Biochemist: A tryptophan sits at this site on a Salinivirgaceae arsenate reductase, near a tyrosine and several acidic side chains. We have a 94-residue minibinder to go with it.

The target sequence is: MATTVLILSDKNETRSLILEGWLKYYAKSDAEITSAGLESGKLNLIAAKAMMEAVIDITKYKSKALDSLENDNFDHIITLTEEAHKLTLNKFPKAQIHHKPTLHPLNENDEDMEKLKKHRKTVNELEEYAMEFTHKHIRKLI

The starting binder is: MSVEERIEELIRRLRERVRDDESPEAEEAYEILFNELVRVVEEGVISVEEFGDIVRKVLYWLRHGRTFGLSERQVEGFMEFLAEEAMAFLRANQ

The two are predicted to dock like this:
């Protein structure tokens, strides 16, 4: 039986999709990884480009709202924003809740290269988190 | 010899040949490394999944300062080359 993990952010467009990609990679078949937002949105293509630079293809990932999920029974929930975290405190009594506040990397006023640089920073930050989370809770990494 | 040890030895040998990130030897060295990884998959020594894992580990090392003696410009060039070619290979072999 695989460990079940929900990743929750505000819109499931950028940070939660990046972390889904990393957790799926590091956890392999030992976990079922789902991401969602408080609202649904659309995959951020800059995030997809930054993940592609690490040879992780998230271009087929779908943005989902939490309300659209049929299963609400998760072993772990990772919250990436304060609003997502507040929601989970009273709604998921069986899950172990992990709060990883993560800055939103997209500023529409940034030039394209600066946008990509900020997304790369987020990609790297969430890779380290995914490695640590996987090692502690899902499977030992060597 | 593990696949990782083979890759480290290949990188070491390529480092001895590469003097400048703008030289033809640098691009040739990147191609040699990538072709060796592909050949190992095609010979059945490693799986396509293992190929992807090795490439991602090399990219991780390069991003975190483990340059294997390559200059900063060589690291940037190698990372870009490796990511593009590996993604193309993985998509073609799914």
């Amino acid at each position: 039986m695989a460990t079940t993990v929900l990743i929750l952010s505000d819109k499931n467009e950028t940070r939660s999709l990046i972390l889904e990609g990393w957790l799926k990679y590091y956890a392999k078949s030992d976990a079922e990884i789902t991401s969602a937002g408080l609202e649904s949105g659309k995959l951020n293509l800059i995030a997809a480009k930054a993940m592609m630079e690490a040879v992780i293809d998230i271009t087929k990932y779908k943005s989902k709202a939490l309300d659209s999920l049929e299963n609400d029974n998760f072993d772990h929930i990772i919250t990436l924003t304060e609003e997502a975290h507040k929601l989970t405190l009273n709604k998921f009594p069986k899950a172990q809740i992990h709060h990883k506040p993560t800055l939103h990397p997209l500023n529409e006023n940034d030039e394209d290269m600066e946008k990509l640089k900020k997304h790369r920073k987020t990609v790297n930050e969430l890779e380290e988190y995914a490695m640590e989370f996987t090692h502690k809770h899902i499977r030992k990494l060597i | 010899m593990s696949v990782e040890e083979r890759i480290e030895e290949l990188i070491r040998r390529l480092r001895e040949r590469v003097r400048d990130d703008e030289s033809p030897e640098a691009e040739e060295a990147y191609e040699i490394l990538f072709n060796e990884l592909v050949r190992v998959v095609e010979e059945g020594v490693i799986s396509v999944e293992e190929f992807g894992d090795i490439v991602r580990k090399v990219l991780y090392w390069l991003r975190h300062g483990r340059t294997f003696g390559l200059s900063e410009r060589q690291v940037e060039g190698f990372m870009e080359f490796l990511a593009e070619e590996a993604m193309a290979f993985l998509r073609a072999n799914q």

Structural biologist: Every structure and binding effect we discuss is computed, and none is measured. The binder uses its third and fourth helices to meet a site made of helices and loops. Each candidate is compared with the parent sequence, meaning the best design so far.

Biochemist: Take binder Tyr60→Asn: good idea or bad idea for binding?

Structural biologist: Bad idea; predicted binding drops sharply. From helix 3, Tyr60 lies against target Glu127, Glu128 and Met131 and hydrogen-bonds to Glu128. Asn only grazes Glu127, probably being too short to replace either the ring's surface or its hydroxyl.

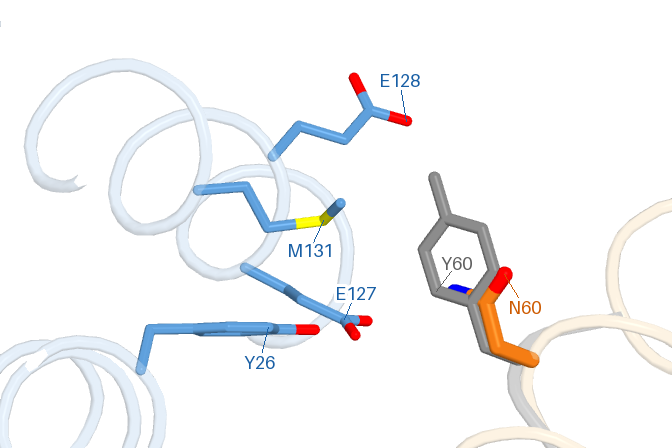
Tyr60→Asn beside target Tyr26, Glu127, Glu128 and Met131, with the old side chain gray, the new one orange and target residues blue. The close-ups each come from a single predicted structure, whose polar contacts are dashed; the description keeps to bonds found in a majority of the models.

Biochemist: Is binding preserved with Leu59→Ile and Arg91→Ile?

Structural biologist: No, it is predicted to fall steeply, and no reliable bound arrangement emerges. Leu59, on helix 3, only brushes target Glu53, Ala54 and Val55. Arg91, on helix 4, forms a salt bridge with target Asp57, which Ile cannot do. That is a plausible cause, though the changes come together.

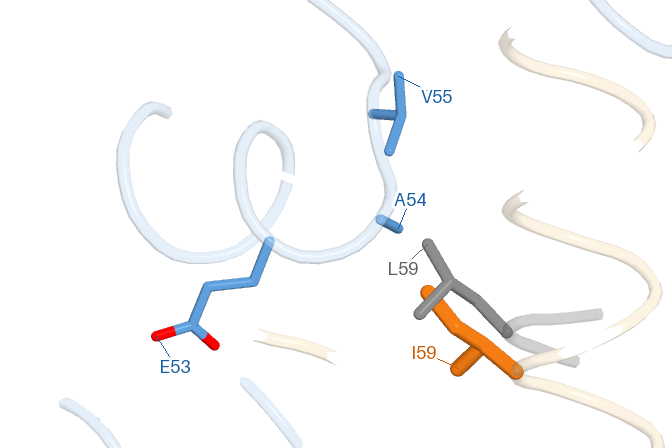
Leu59→Ile, overlaid on the parent's pose, near target Glu53, Ala54 and Val55.

Biochemist: Would Leu59→Gln likely compromise the binder's hold?

Structural biologist: Yes, severely, in the prediction. Gln gains a hydrogen bond to the backbone of target Glu53, but other contacts rearrange. Binder Arg56 picks up target Trp22 and a hydrogen bond to Tyr25, while yielding its packing on target Val55 to the binder's own Val55. Binder Asp53 loses its salt bridge to target Lys28, and Tyr60 comes off target Glu127. A polar group here seems to unsettle its neighbors.

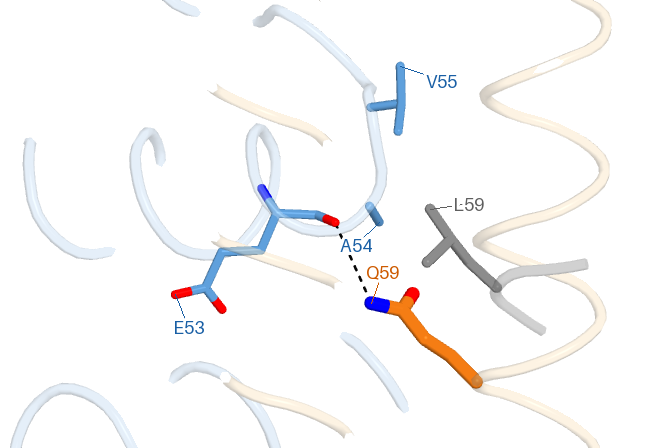
Leu59→Gln near target Glu53, Ala54 and Val55.

Biochemist: What's the binding verdict on Gln74→Asn with Ala83→Ser?

Structural biologist: Favorable: stronger predicted binding, and this becomes the parent sequence. Both lie on helix 4. Position 74 has no lasting target contact either way, and Ser83 rests against target Glu53 as Ala did. A small polar group may suit that acidic neighbor, but the contacts do not explain the gain.

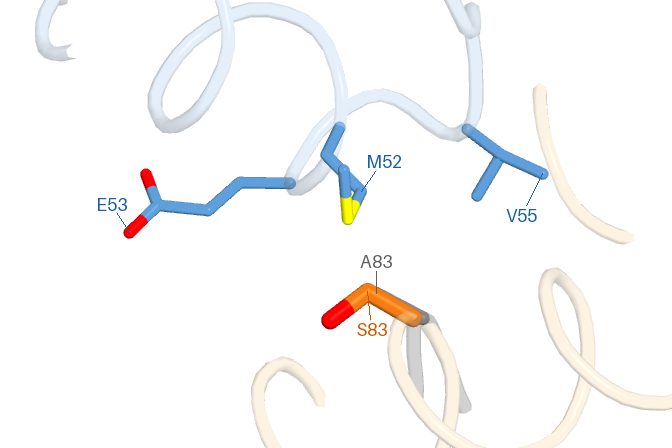
Ala83→Ser near target Met52, Glu53 and Val55.

Biochemist: Tell me whether Arg56→Trp with Ser83→Lys gains or loses affinity.

Structural biologist: It loses a great deal of predicted affinity, and its placement becomes uncertain. Arg56, on helix 3, lies across target Tyr25, Val55 and Ile56 and hydrogen-bonds to the Val55 backbone. A rigid indole may not manage both jobs, and Lys may crowd the spot Ser83 occupies. Either could be responsible.

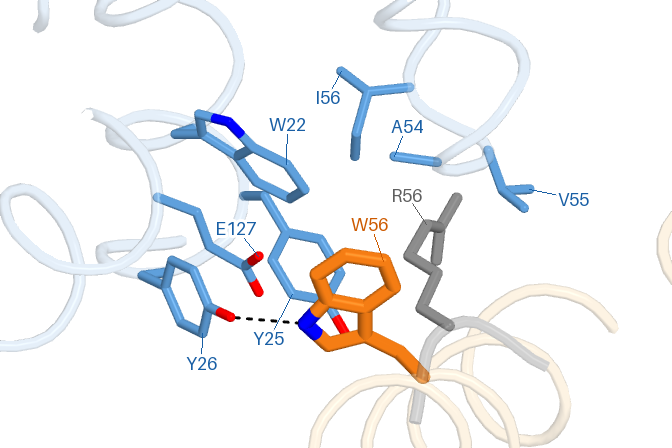
Arg56→Trp among target Trp22, Tyr25, Tyr26, Ala54, Val55, Ile56 and Glu127.

Biochemist: Leu59→Ile with Arg91→Glu: good idea or bad?

Structural biologist: Bad; modelled binding is far weaker. Ile59 keeps Leu's light touch on target Glu53 and Val55, while Glu91 loses the salt bridge to target Asp57. Putting one carboxylate near another is the likelier problem.

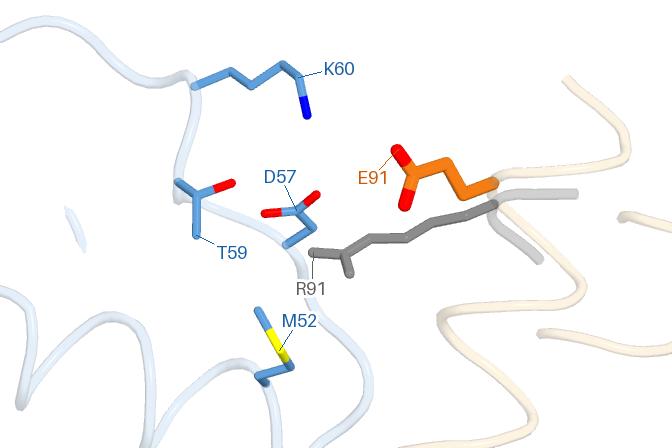
Arg91→Glu near target Met52, Asp57, Thr59 and Lys60.

Biochemist: Is binding preserved with His64→Arg and Glu80→Lys?

Structural biologist: Preserved and improved, by prediction, so both changes carry forward. His64, on helix 3, hydrogen-bonds to target Glu128 in the starting design but hardly reaches it in the parent. Arg forms salt bridges with target Glu127 and Glu128, leans on Asn124 and hydrogen-bonds to its backbone. Binder Arg63 also settles against target Trp22 and Ala54. A long cation suits this acidic patch, although Lys80, on helix 4, may contribute without any steady contact.

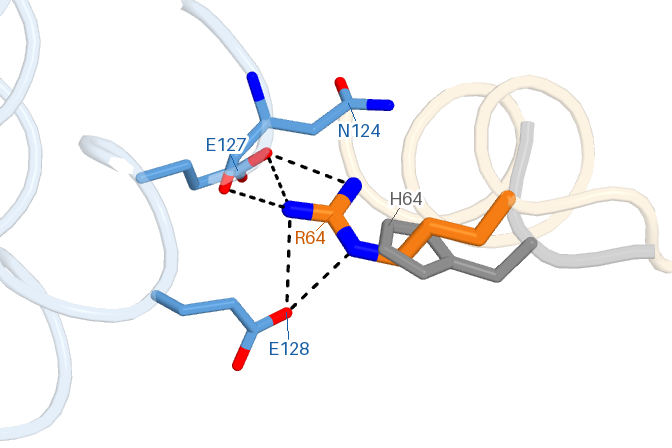
His64→Arg near target Asn124, Glu127 and Glu128.

Biochemist: Would Asp53→Asn with Leu59→Phe likely weaken the hold?

Structural biologist: Yes, a large loss is expected, with no dependable docking. Binder Asp53, on helix 3, hydrogen-bonds to target Tyr25 and pairs with Lys28. Asn gives up the charge, while Phe adds bulk close to target Glu53 and Val55. This candidate cannot separate the two effects.

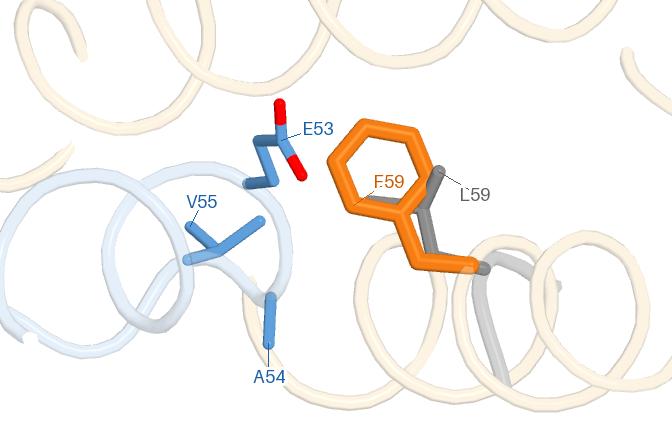
Leu59→Phe near target Glu53, Ala54 and Val55.

Biochemist: What's the verdict on Tyr60→Leu with Arg64→Met?

Structural biologist: Unfavorable: much weaker predicted binding. Leu60 merely skims target Glu127, losing Tyr's packing and hydrogen bond. Met64 keeps none of Arg's contacts, and binder Arg63 leaves target Trp22 and Ala54. Hydrophobic side chains appear to be poor partners for these glutamates.

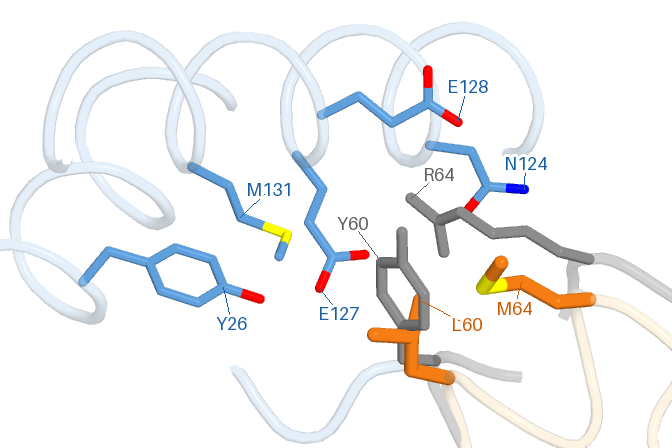
Tyr60→Leu and Arg64→Met near target Tyr26, Asn124, Glu127, Glu128 and Met131.

Biochemist: Does Arg56→Val with Arg63→Tyr gain or lose affinity?

Structural biologist: It loses heavily in the prediction, and no convincing complex forms. In the parent, Arg63 on helix 3 packs against target Trp22 and Ala54, hydrogen-bonds to Asn124 and pairs with Glu127. Tyr cannot supply that charge, and Val56 lacks Arg's reach and its donor for the target Val55 backbone. Both losses may matter.

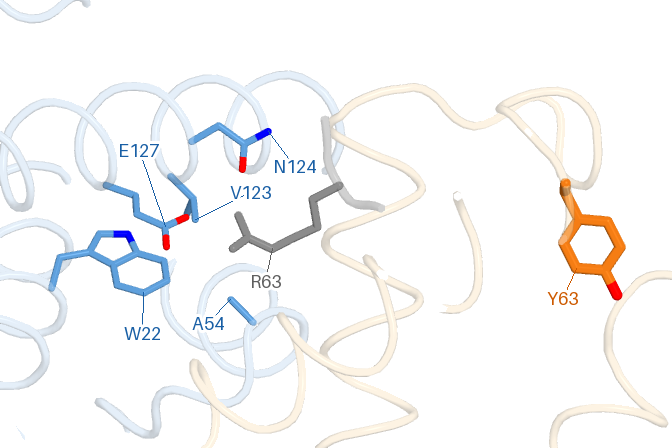
Arg63→Tyr, overlaid on the parent's pose, near target Trp22, Ala54, Val123, Asn124 and Glu127.

Biochemist: Asp53→Asn with Arg91→Asn: good idea or bad?

Structural biologist: Bad; computed binding falls a long way, leaving the binder's position unresolved. Neutral amides cannot preserve the parent's salt bridges to target Lys28 and Asp57. Those charge pairs probably help position the binder, though their separate shares are unknown.

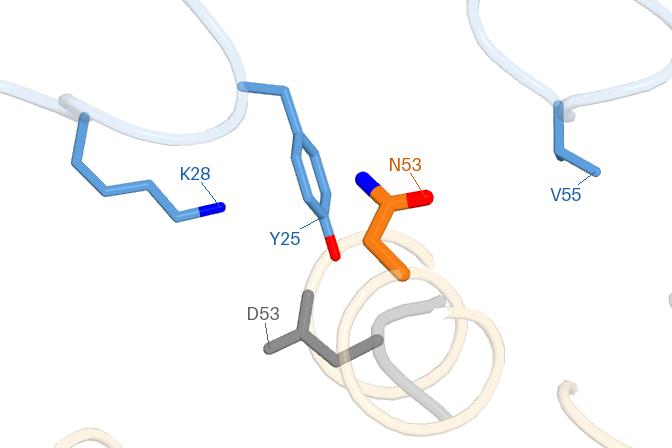
Asp53→Asn near target Tyr25, Lys28 and Val55.

Biochemist: Is binding preserved with Arg13→Lys and Arg66→Glu?

Structural biologist: Preserved and predicted to improve, giving a new parent sequence. Position 13 is on helix 1 and position 66 is in a loop. Neither holds a steady target contact before or after, so the contacts offer no explanation.

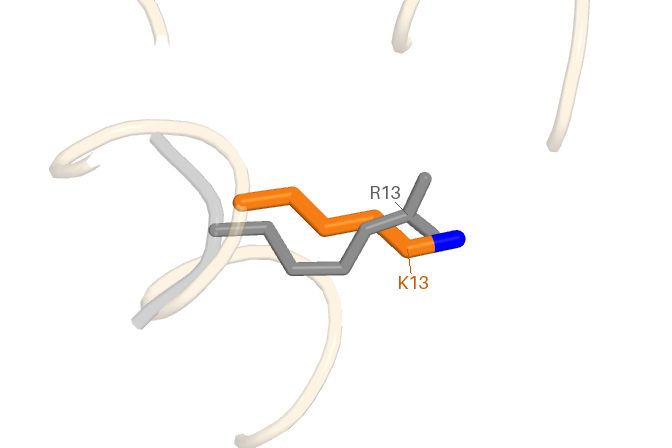
Arg13→Lys, with no target residue close enough to draw.

Biochemist: Would Glu49→Leu with Leu59→Ile likely compromise the hold?

Structural biologist: Unlikely; the predicted hold stays about the same, and the parent is retained. Position 49, on helix 3, loses its salt bridge to target Lys28, and binder Ala86 comes off target Val55. Ile59 lightly touches target Glu53 and Val55, like Leu, and now Ala54 too. That bridge looks dispensable here. Ile59 also looks tolerable, which points toward Arg91 in the earlier losses involving both positions.

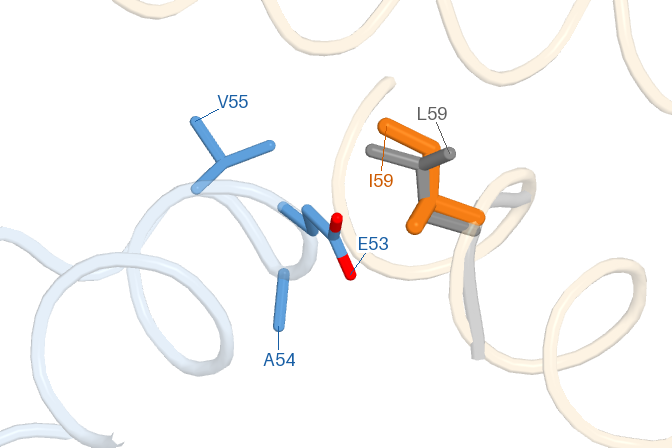
Leu59→Ile near target Glu53, Ala54 and Val55.

Biochemist: What's the binding verdict on Ile7→Ala?

Structural biologist: Favorable: modelled binding strengthens, and Ala7 joins the parent sequence. Neither side chain makes a lasting target contact from helix 1. An effect on the binder's own packing is possible, but the contacts leave the reason open.

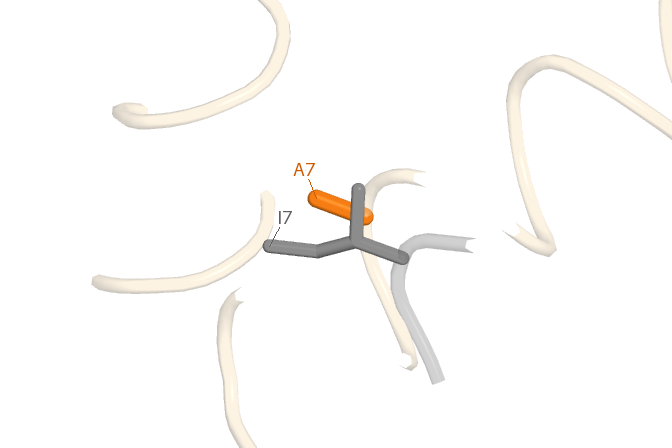
Ile7→Ala, with no target residue near enough to show.

Biochemist: Tell me whether Leu59→Phe alone gains or loses affinity.

Structural biologist: It loses predicted affinity. Phe presses against target Val55, where Leu only brushes Val55 and Glu53, yet closer contact brings no benefit. Taken with Gln and Ile, this suggests a position suited to a medium aliphatic side chain.

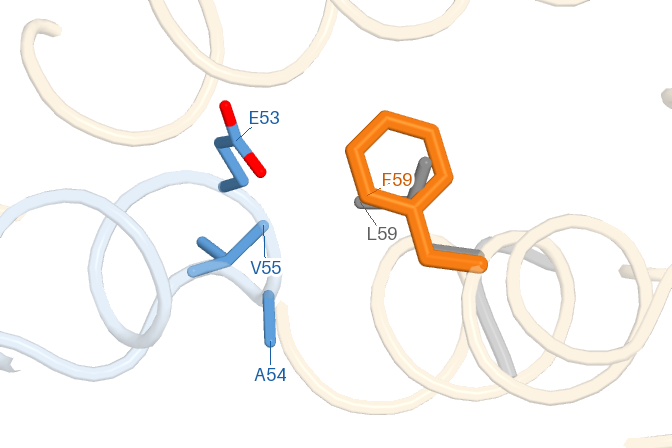
Leu59→Phe beside target Glu53, Ala54 and Val55.

Biochemist: Arg56→Leu with Tyr60→Lys: good idea or bad?

Structural biologist: Bad; predicted binding drops steeply and the binder shifts. Leu56 keeps packing on target Val55 but loses Tyr25, Ile56 and the backbone hydrogen bond. Lys60 pairs with target Glu127 but gives up Tyr's broad contact and its bond to Glu128. The links from binder Glu49 to target Lys28 and binder Asp53 to target Tyr25 also vanish. One new salt bridge apparently cannot repay all that.

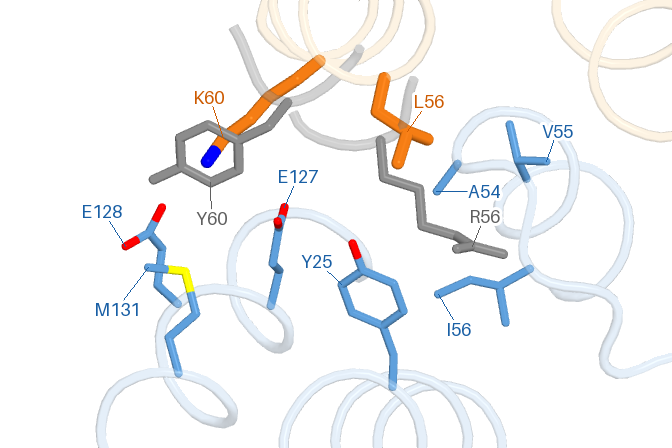
Arg56→Leu and Tyr60→Lys near target Tyr25, Ala54, Val55, Ile56, Glu127, Glu128 and Met131.

Biochemist: Which design comes out best overall?

Structural biologist: The one carrying Ile7→Ala, Arg13→Lys, His64→Arg, Arg66→Glu, Gln74→Asn, Glu80→Lys and Ala83→Ser. Its predicted binding is far better than the starting design's, and its interface is modelled with confidence.

Its sequence is: MSVEERAEELIRKLRERVRDDESPEAEEAYEILFNELVRVVEEGVISVEEFGDIVRKVLYWLRRGETFGLSERNVEGFMKFLSEEAMAFLRANQ

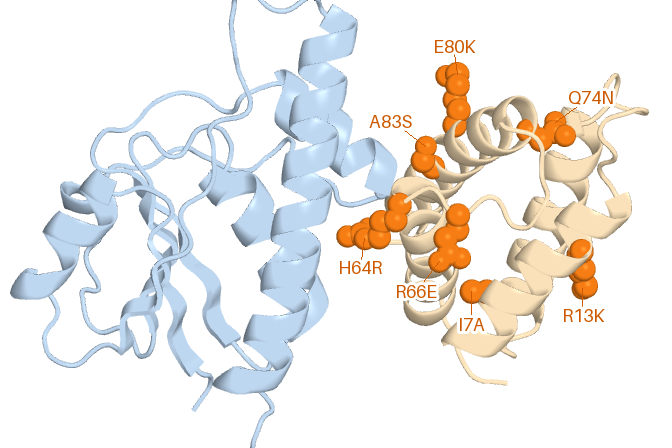
The final complex, with the target pale blue, the binder pale orange and side chains that differ from the start as orange spheres.

Biochemist: So what does this target want from a binder?

Structural biologist: The predictions favor long cations and a tyrosine facing the target's acidic helix. Binder Arg63 and Arg64 engage target Asn124 and Glu127, with Arg63 also covering Trp22 and Ala54, and Arg64 pairing with Glu128. Binder Tyr60 lies across target Glu127, Glu128 and Met131 and hydrogen-bonds to Glu128.

Alongside, they favor binder Arg56 for packing on target Tyr25, Val55 and Ile56 and bonding to the Val55 backbone, and binder Asp53 for its hydrogen bond to Tyr25. On helix 4, Arg91 pairs with target Asp57, and small Ser83 meets target Glu53. Binder Met87, never varied, covers target Met52 and residues 55 to 57. Much of this evidence comes from paired changes, so individual contributions remain uncertain.

The predictions argue against shortening Tyr60, replacing the interface arginines, neutralizing binder Asp53, or putting a polar or aromatic side chain at 59, where Leu or Ile fits. Binder Glu49 appears more negotiable.